A nanobody against a Fusobacteriaceae phosphoesterase

A helical tyrosine, offering both an aromatic ring and hydrogen bonds, marks this site on a phosphoesterase from Fusobacteriaceae. Around it lie lysines, hydrophobic side chains and acidic loop residues.

The target sequence: MKIVVVTDSHGKVSKFYDIIALENPAEVIWTGDHSWDGEECSFAFPEIKFHIVRGNCDIFDSKFNDNEILDIENKKIFITHGHLYEVKKDMYLLEKISEKYFVDIVCFGHTHIPYLKEKNGIIYFNPGALKDGNYGVIIIENQDIKFEMKKI

The starting nanobody: QVQLQESGGGLVQAGGSLRLSCAVSGSTSSIIIMDWYRQAPGKQRELVASLFKDGATLYADSVKGRFTITRDNAKNTVYLQMNSLKPEDTAVYYCHADDDRSRRGGDEYTYWGQGTQVTVSS

Modelled complex:
Amino acid sequence: MKIVVVTDSHGKVSKFYDIIALENPAEVIWTGDHSWDGEECSFAFPEIKFHIVRGNCDIFDSKFNDNEILDIENKKIFITHGHLYEVKKDMYLLEKISEKYFVDIVCFGHTHIPYLKEKNGIIYFNPGALKDGNYGVIIIENQDIKFEMKKI
Amino acid sequence: QVQLQESGGGLVQAGGSLRLSCAVSGSTSSIIIMDWYRQAPGKQRELVASLFKDGATLYADSVKGRFTITRDNAKNTVYLQMNSLKPEDTAVYYCHADDDRSRRGGDEYTYWGQGTQVTVSS
Repeated sequence: MKIVVVTDSHGKVSKFYDIIALENPAEVIWTGDHSWDGEECSFAFPEIKFHIVRGNCDIFDSKFNDNEILDIENKKIFITHGHLYEVKKDMYLLEKISEKYFVDIVCFGHTHIPYLKEKNGIIYFNPGALKDGNYGVIIIENQDIKFEMKKI
Repeated sequence: QVQLQESGGGLVQAGGSLRLSCAVSGSTSSIIIMDWYRQAPGKQRELVASLFKDGATLYADSVKGRFTITRDNAKNTVYLQMNSLKPEDTAVYYCHADDDRSRRGGDEYTYWGQGTQVTVSS
């Protein structure tokens, strides 16, 4: 199972189409800024499952939630933009809530800074901003998980 | 110091609704998370819902779509609106708070209420 992770598109989505052609994922995680960018892109790829949450710039997009916990290949994946957990300050609040809900993976954004770190059995993954050509890939094969931070 | 006092529990028929209240008093400015937990007889205490100071909410899978956590800042009160209640929701419900000061470790800045009984009859 291959999952593309993007965030912080800010209206600059042209590279996303190249990313899909290159990676050919089964699913996409889109963690906001902007949620409507993710929705628009999803219409071009009806065979791909999109999981979209709102960022701090998306407060009026009532179609999407601020957070979700997904179950993909028996992994609990918490997806959020991160702004509600003050991730520009530090990771404490995001780590606290992630531990409380026993998730395996946290996908976030907001900082525009690539981040990949394991703490207490949880992987925290921010691919960096799509507007800058950054994206992430998660590969789940059997019980193995691989993370790739890429730039196009 | 923070004190938490739950109220609003009681007996209700399956399919009914209750609203639990958690009155919060004391030095509340550094509270970062308010939670509801529950403990059924013979089971471990489980997390039900969480509300962050910035308004984010999360719910246990067993209550998603049925329960809503909210806050009234003017009354310093956190609520749990429980709809479509089932017999398996029968438990003692606890209000819980985490303080930002707990980031240094230890539990001296986490607070529990005394609990309120919710009983759902079939």

Structures and binding changes alike come from a model's assessment of each variant's interface, not from experiment. Numbering runs sequentially along each chain, without an antibody scheme.

At the start, the binder's CDR2 meets that tyrosine, target Tyr101, and the hydrophobic surface nearby. CDR1 lies against target Leu93, Lys96 and Lys100, while CDR3 reaches the same lysines and extends to Asp90 and Tyr92. This nanobody is the current lead, and mutations carry forward only when a design replaces it.

Design 1. D35E lengthens the CDR1 aspartate that forms a salt bridge with target Lys100. The mutation is predicted to be harmful. Glu35 keeps the bridge and also rests against the lysine, so the contacts alone do not explain the loss. Perhaps the shorter acid already places its charge well, and the extra methylene adds strain.

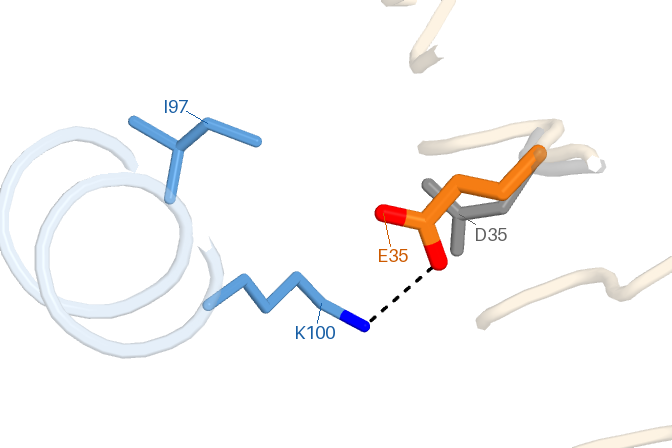
D35E beside target Ile97 and Lys100, with the old side chain gray, the new one orange and target residues blue. Dashes in these pictures mark polar contacts in a single prediction; the text goes by what most predictions agree on, which may be fewer bonds.

Design 2. I33Y puts an aromatic ring in CDR1, where isoleucine lies against target Lys96 and Lys100. This is predicted to diminish binding sharply. Tyr33 touches target Tyr85, Lys96 and Ile97 and hydrogen-bonds to the Leu93 backbone, but it leaves Lys100, and binder Leu58 loses target Ile97. The ring probably makes its contacts at the expense of the surrounding fit.

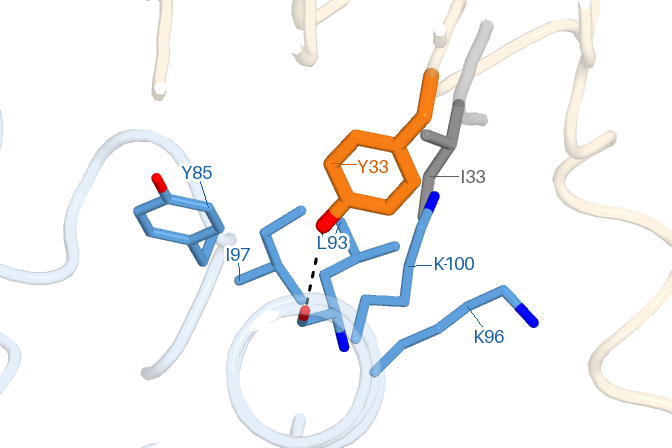
I33Y among target Tyr85, Leu93, Lys96, Ile97 and Lys100.

Design 3. I32V/I33A/A56S trims the isoleucine on target Leu93, cuts back its neighbor on Lys96 and Lys100, and adds a hydroxyl to the CDR2 alanine on target Leu84. The combination is predicted to be strongly deleterious. The model cannot place the nanobody reliably. Lost hydrophobic surface at position 33 is a plausible cause, although the mutations are not separated here.

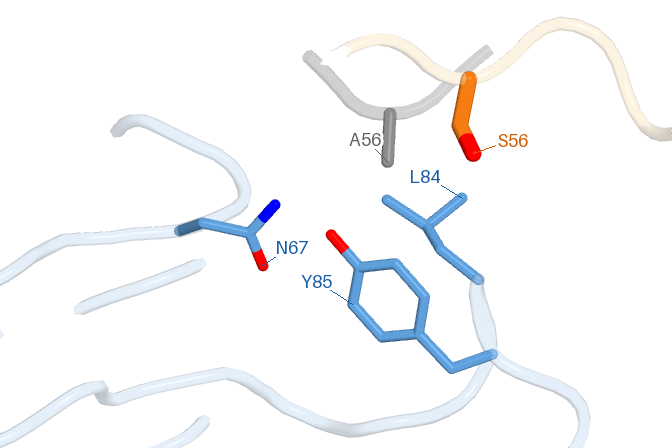
A56S near target Asn67, Leu84 and Tyr85.

Design 4. I32Y/D98E/R103E enlarges the residue on target Leu93, lengthens the CDR3 acid bridging target Lys96 and Lys100, and reverses the charge of binder Arg103. That CDR3 arginine pairs with target Asp90 and leans on Tyr92, close to Lys89. Together the mutations are predicted to be very harmful. No dependable binding mode emerges. An acid facing Asp90 could be repelled, but either of the other changes might also spoil the fit.

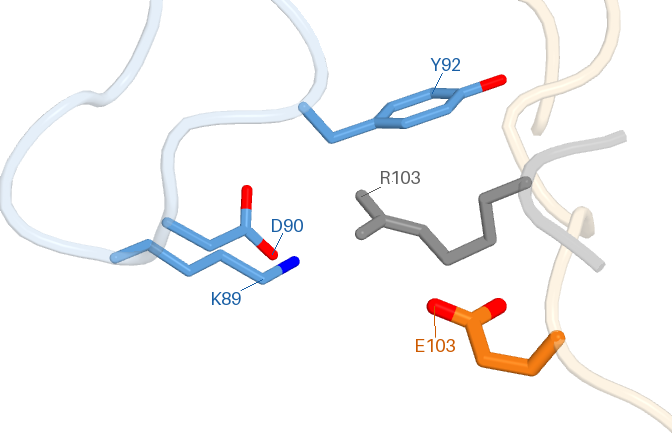
R103E, overlaid on the earlier pose, with target Lys89, Asp90 and Tyr92.

Design 5. R103Y changes only that arginine, which has a backbone hydrogen bond with target Tyr92 in addition to its packing there and its Asp90 salt bridge. The mutation is predicted to diminish binding greatly. Tyr103 still lies against Tyr92, and binder Leu58 picks up target Asn67, but the bridge and hydrogen bond disappear. These polar contacts seem to outweigh any cost of keeping a positive charge near target Lys89.

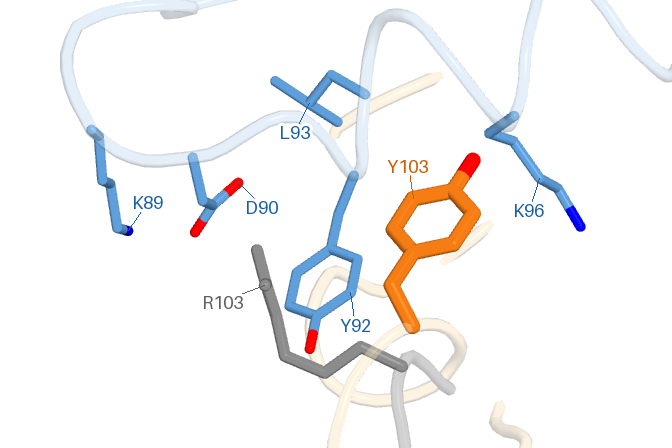
R103Y with target Lys89, Asp90, Tyr92, Leu93 and Lys96.

Design 6. I33V/S50A/K53F shortens the isoleucine on target Lys96 and Lys100 and alters two CDR2 residues: the serine hydrogen-bonded to target Tyr101 and the lysine paired with target Glu86. The set is predicted to be highly deleterious. The modelled complex is too uncertain to interpret. Removing a hydroxyl and a charge may leave polar target groups unsatisfied, though no single mutation can be blamed.

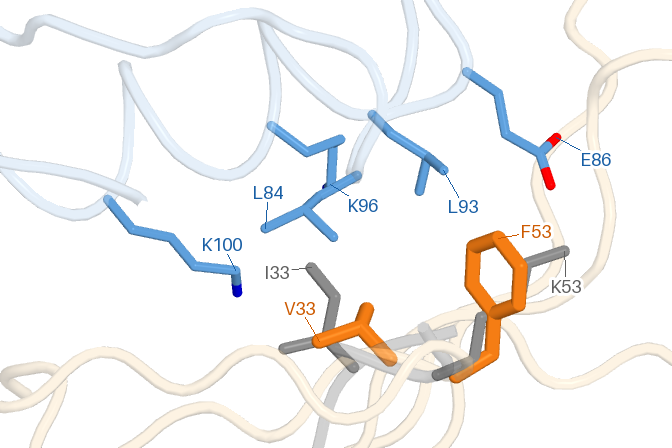
K53F and I33V with target Leu84, Glu86, Leu93, Lys96 and Lys100.

Design 7. D54Y/T57D/Y59R replaces a CDR2 acid lying near target Glu86, along with residues that only graze target Asn67 and Tyr101. The result is predicted to be neutral, and the current lead stays. Tyr54 rests on Glu86 and hydrogen-bonds to it, Asp57 and Arg59 remain peripheral, and binder Ser102 loses its hydrogen bond to target Tyr92. Either gains and losses cancel, or these positions contribute little.

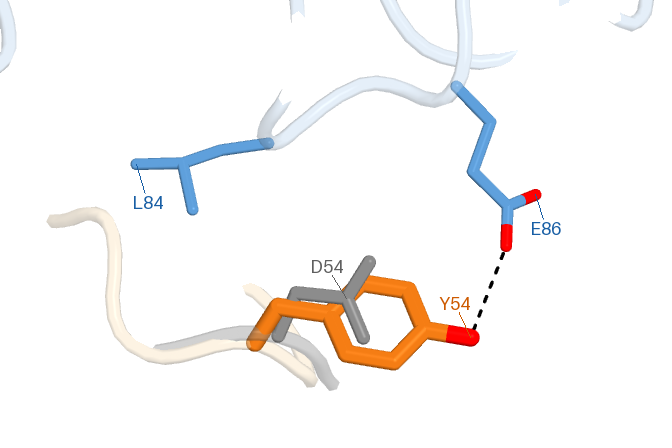
D54Y beside target Leu84 and Glu86.

Design 8. I32V, now alone, removes a methyl group from the CDR1 residue touching target Leu93. It is predicted to be beneficial, and this design becomes the current lead. Val32 keeps the Leu93 contact. Salt bridges appear from binder Arg103 to target Glu86 and from binder Glu108 to target Lys96, while binder Ser102 gives up its hydrogen bond to target Tyr92. The smaller side chain may let CDR3 settle differently, and the trouble in design 3 probably involves its other mutations.

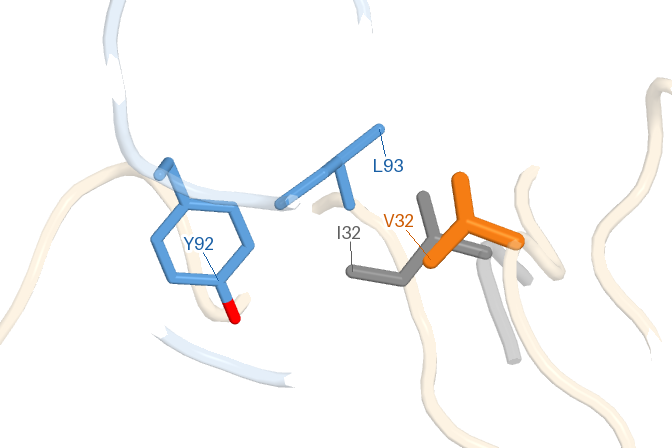
I32V beside target Tyr92 and Leu93.

Design 9. D35L/L58V/Y59R removes an acid paired with target Lys100, changes the peripheral binder Tyr59, and shortens the CDR2 leucine that now spans target Asn67, Ile69, Phe78, Ile97 and Tyr101. This is predicted to be severely harmful. The nanobody finds no convincing placement. Since Y59R is tolerated in design 7, the missing charge or the reduced hydrophobic reach is the likelier cause.

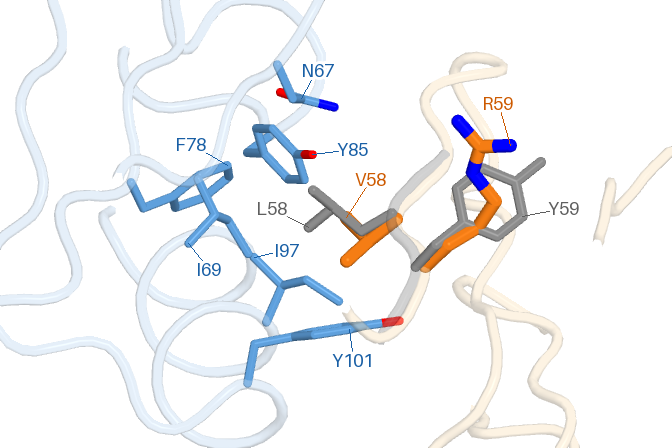
L58V and Y59R, overlaid on the earlier pose, with target Asn67, Ile69, Phe78, Tyr85, Ile97 and Tyr101.

Design 10. S50R puts a long cation in place of the serine that nestles against target Tyr101 and hydrogen-bonds to it. The change is predicted to diminish binding drastically. There is no trustworthy structure to inspect, but arginine probably lacks room here, and it may bring positive charge too near target Lys100.

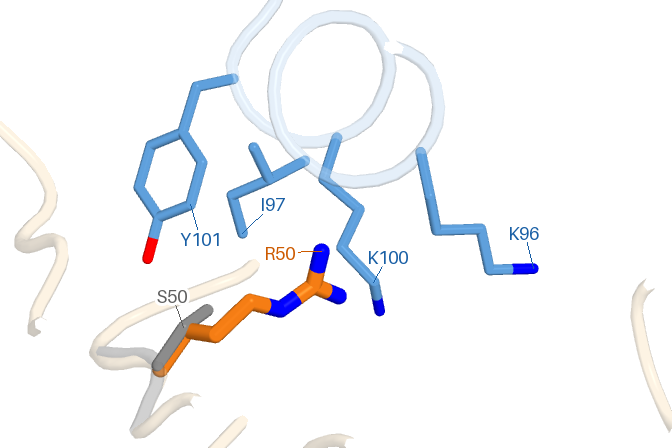
S50R, overlaid on the earlier pose, with target Lys96, Ile97, Lys100 and Tyr101.

Design 11. F52L/L58I/Y59E reshapes CDR2. Binder Phe52 covers target Tyr85, Leu93 and Ile97, binder Leu58 sits on the patch around target Phe78, and binder Tyr59 skims target Tyr101. The trio is predicted to boost binding greatly and joins I32V in the current lead. Leu52 retains Tyr85 and Ile97, while Ile58 keeps Phe78, Ile97 and Tyr101, including a backbone hydrogen bond to the last. Both touch less of the target, yet binder Ile33 gains target Ile97 and binder Ala56 gains target Tyr85. This suggests closer seating overall, with no way to credit one mutation.

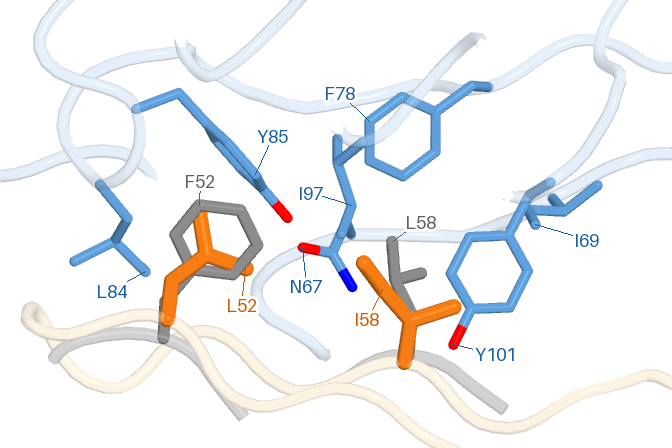
L58I and F52L with target Asn67, Ile69, Phe78, Leu84, Tyr85, Ile97 and Tyr101.

Design 12. R103M substitutes a long, uncharged side chain for the arginine that now bridges target Glu86 and Asp90 and rests on Tyr92. It is predicted to be strongly deleterious. Met103 turns to target Leu93 and Lys96, and binder Asp98 and Glu108 both lose their salt bridges to that lysine. Although binder Leu52 gains Leu93, hydrophobic contact apparently cannot replace the charge network of CDR3.

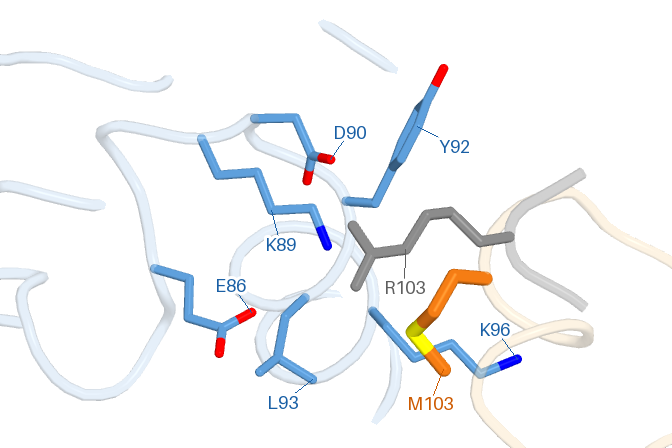
R103M with target Glu86, Lys89, Asp90, Tyr92, Leu93 and Lys96.

Design 13. D54P/A56L/R103Y changes the aspartate now touching target Leu84, the alanine on Leu84 and Tyr85, and the arginine paired with Glu86 and Asp90. These mutations are predicted to be very harmful. The nanobody shifts: Pro54 has no stable partner, Leu56 only brushes Leu84, and Tyr103 keeps just target Tyr92. Binder Val32 slides from target Leu93 to Tyr92, binder Ile33 leaves target Ile97, and binder Ser50 loses its backbone hydrogen bond with target Tyr101. Given design 5, losing the arginine could account for much of this.

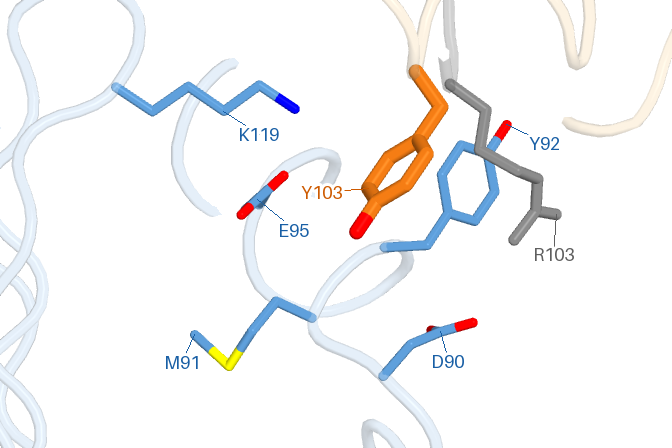
R103Y, with the old binder overlaid on the new pose, near target Asp90, Met91, Tyr92, Glu95 and Lys119.

Design 14. D54K reverses the charge of the CDR2 residue lying against target Leu84 and near Glu86. The swap is predicted to be harmless but offers no gain, so it is not kept. Lys54 touches both residues, while binder Lys53 loses its bridge to Glu86 and binder Ile58 loses target Phe78. Relief of the acid repulsion may simply be offset by these losses.

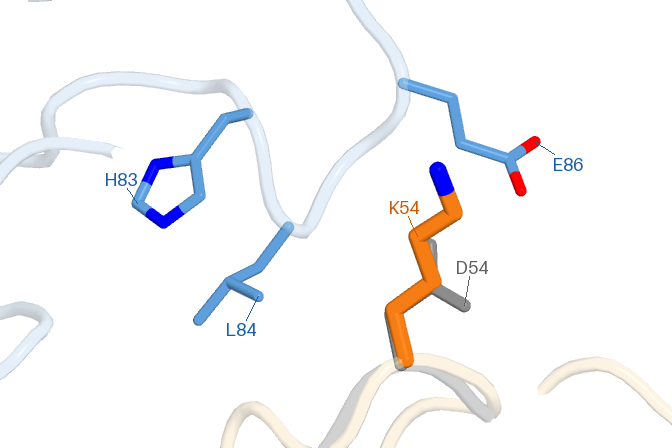
D54K beside target His83, Leu84 and Glu86.

Design 15. A56E/I58L/R103D puts an acid at the contact with target Leu84 and Tyr85, restores leucine over target Phe78, Ile97 and Tyr101, and replaces the arginine bridging target Glu86 and Asp90. The combination is predicted to diminish binding steeply. The model settles on no credible arrangement. Repulsion between binder Asp103 and the target acids is a likely contributor, as is charge against a hydrophobic surface at position 56.

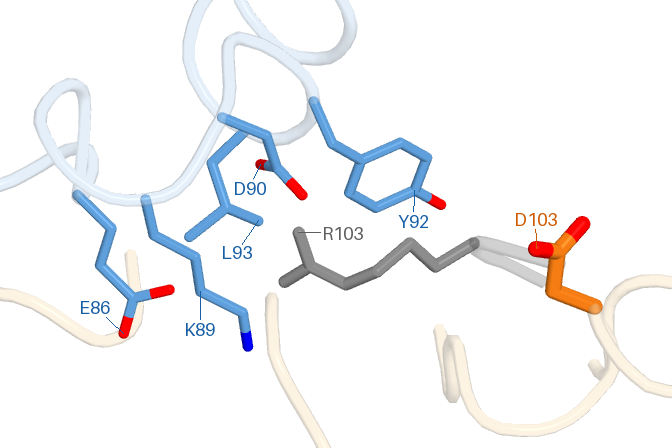
R103D, overlaid on the earlier pose, with target Glu86, Lys89, Asp90, Tyr92 and Leu93.

The best overall is design 11, which carries I32V/F52L/L58I/Y59E and is predicted to bind far better than the starting nanobody.

Its sequence: QVQLQESGGGLVQAGGSLRLSCAVSGSTSSIVIMDWYRQAPGKQRELVASLLKDGATIEADSVKGRFTITRDNAKNTVYLQMNSLKPEDTAVYYCHADDDRSRRGGDEYTYWGQGTQVTVSS

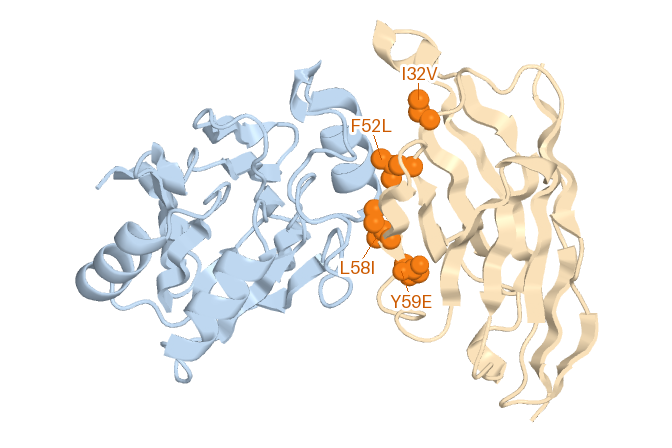
The final complex, with the target pale blue, the binder pale orange and side chains that differ from the start as orange spheres.

The predictions favor compact aliphatic side chains across the target's hydrophobic surface: binder Val32 on target Leu93, binder Ile33 and Leu52 around target Ile97, binder Ala56 on target Leu84 and Tyr85, and binder Ile58 on target Phe78 and Tyr101. Leu52 and Ile58 are supported only as a package with Glu59. Beside target Tyr101, binder position 50 appears to need a small hydrogen-bonding residue such as serine.

Around this center, the favored design matches charges. Binder Asp35, Asp98 and Glu108 meet the target's Lys96 and Lys100 pair, binder Lys53 meets target Glu86, and binder Arg103 bridges target Glu86 and Asp90. Binder positions 54, 57 and 59 look more permissive. The predictions argue against replacing Arg103, adding bulk at 33 or 50, or lengthening Asp35, even when a new side chain makes attractive contacts of its own.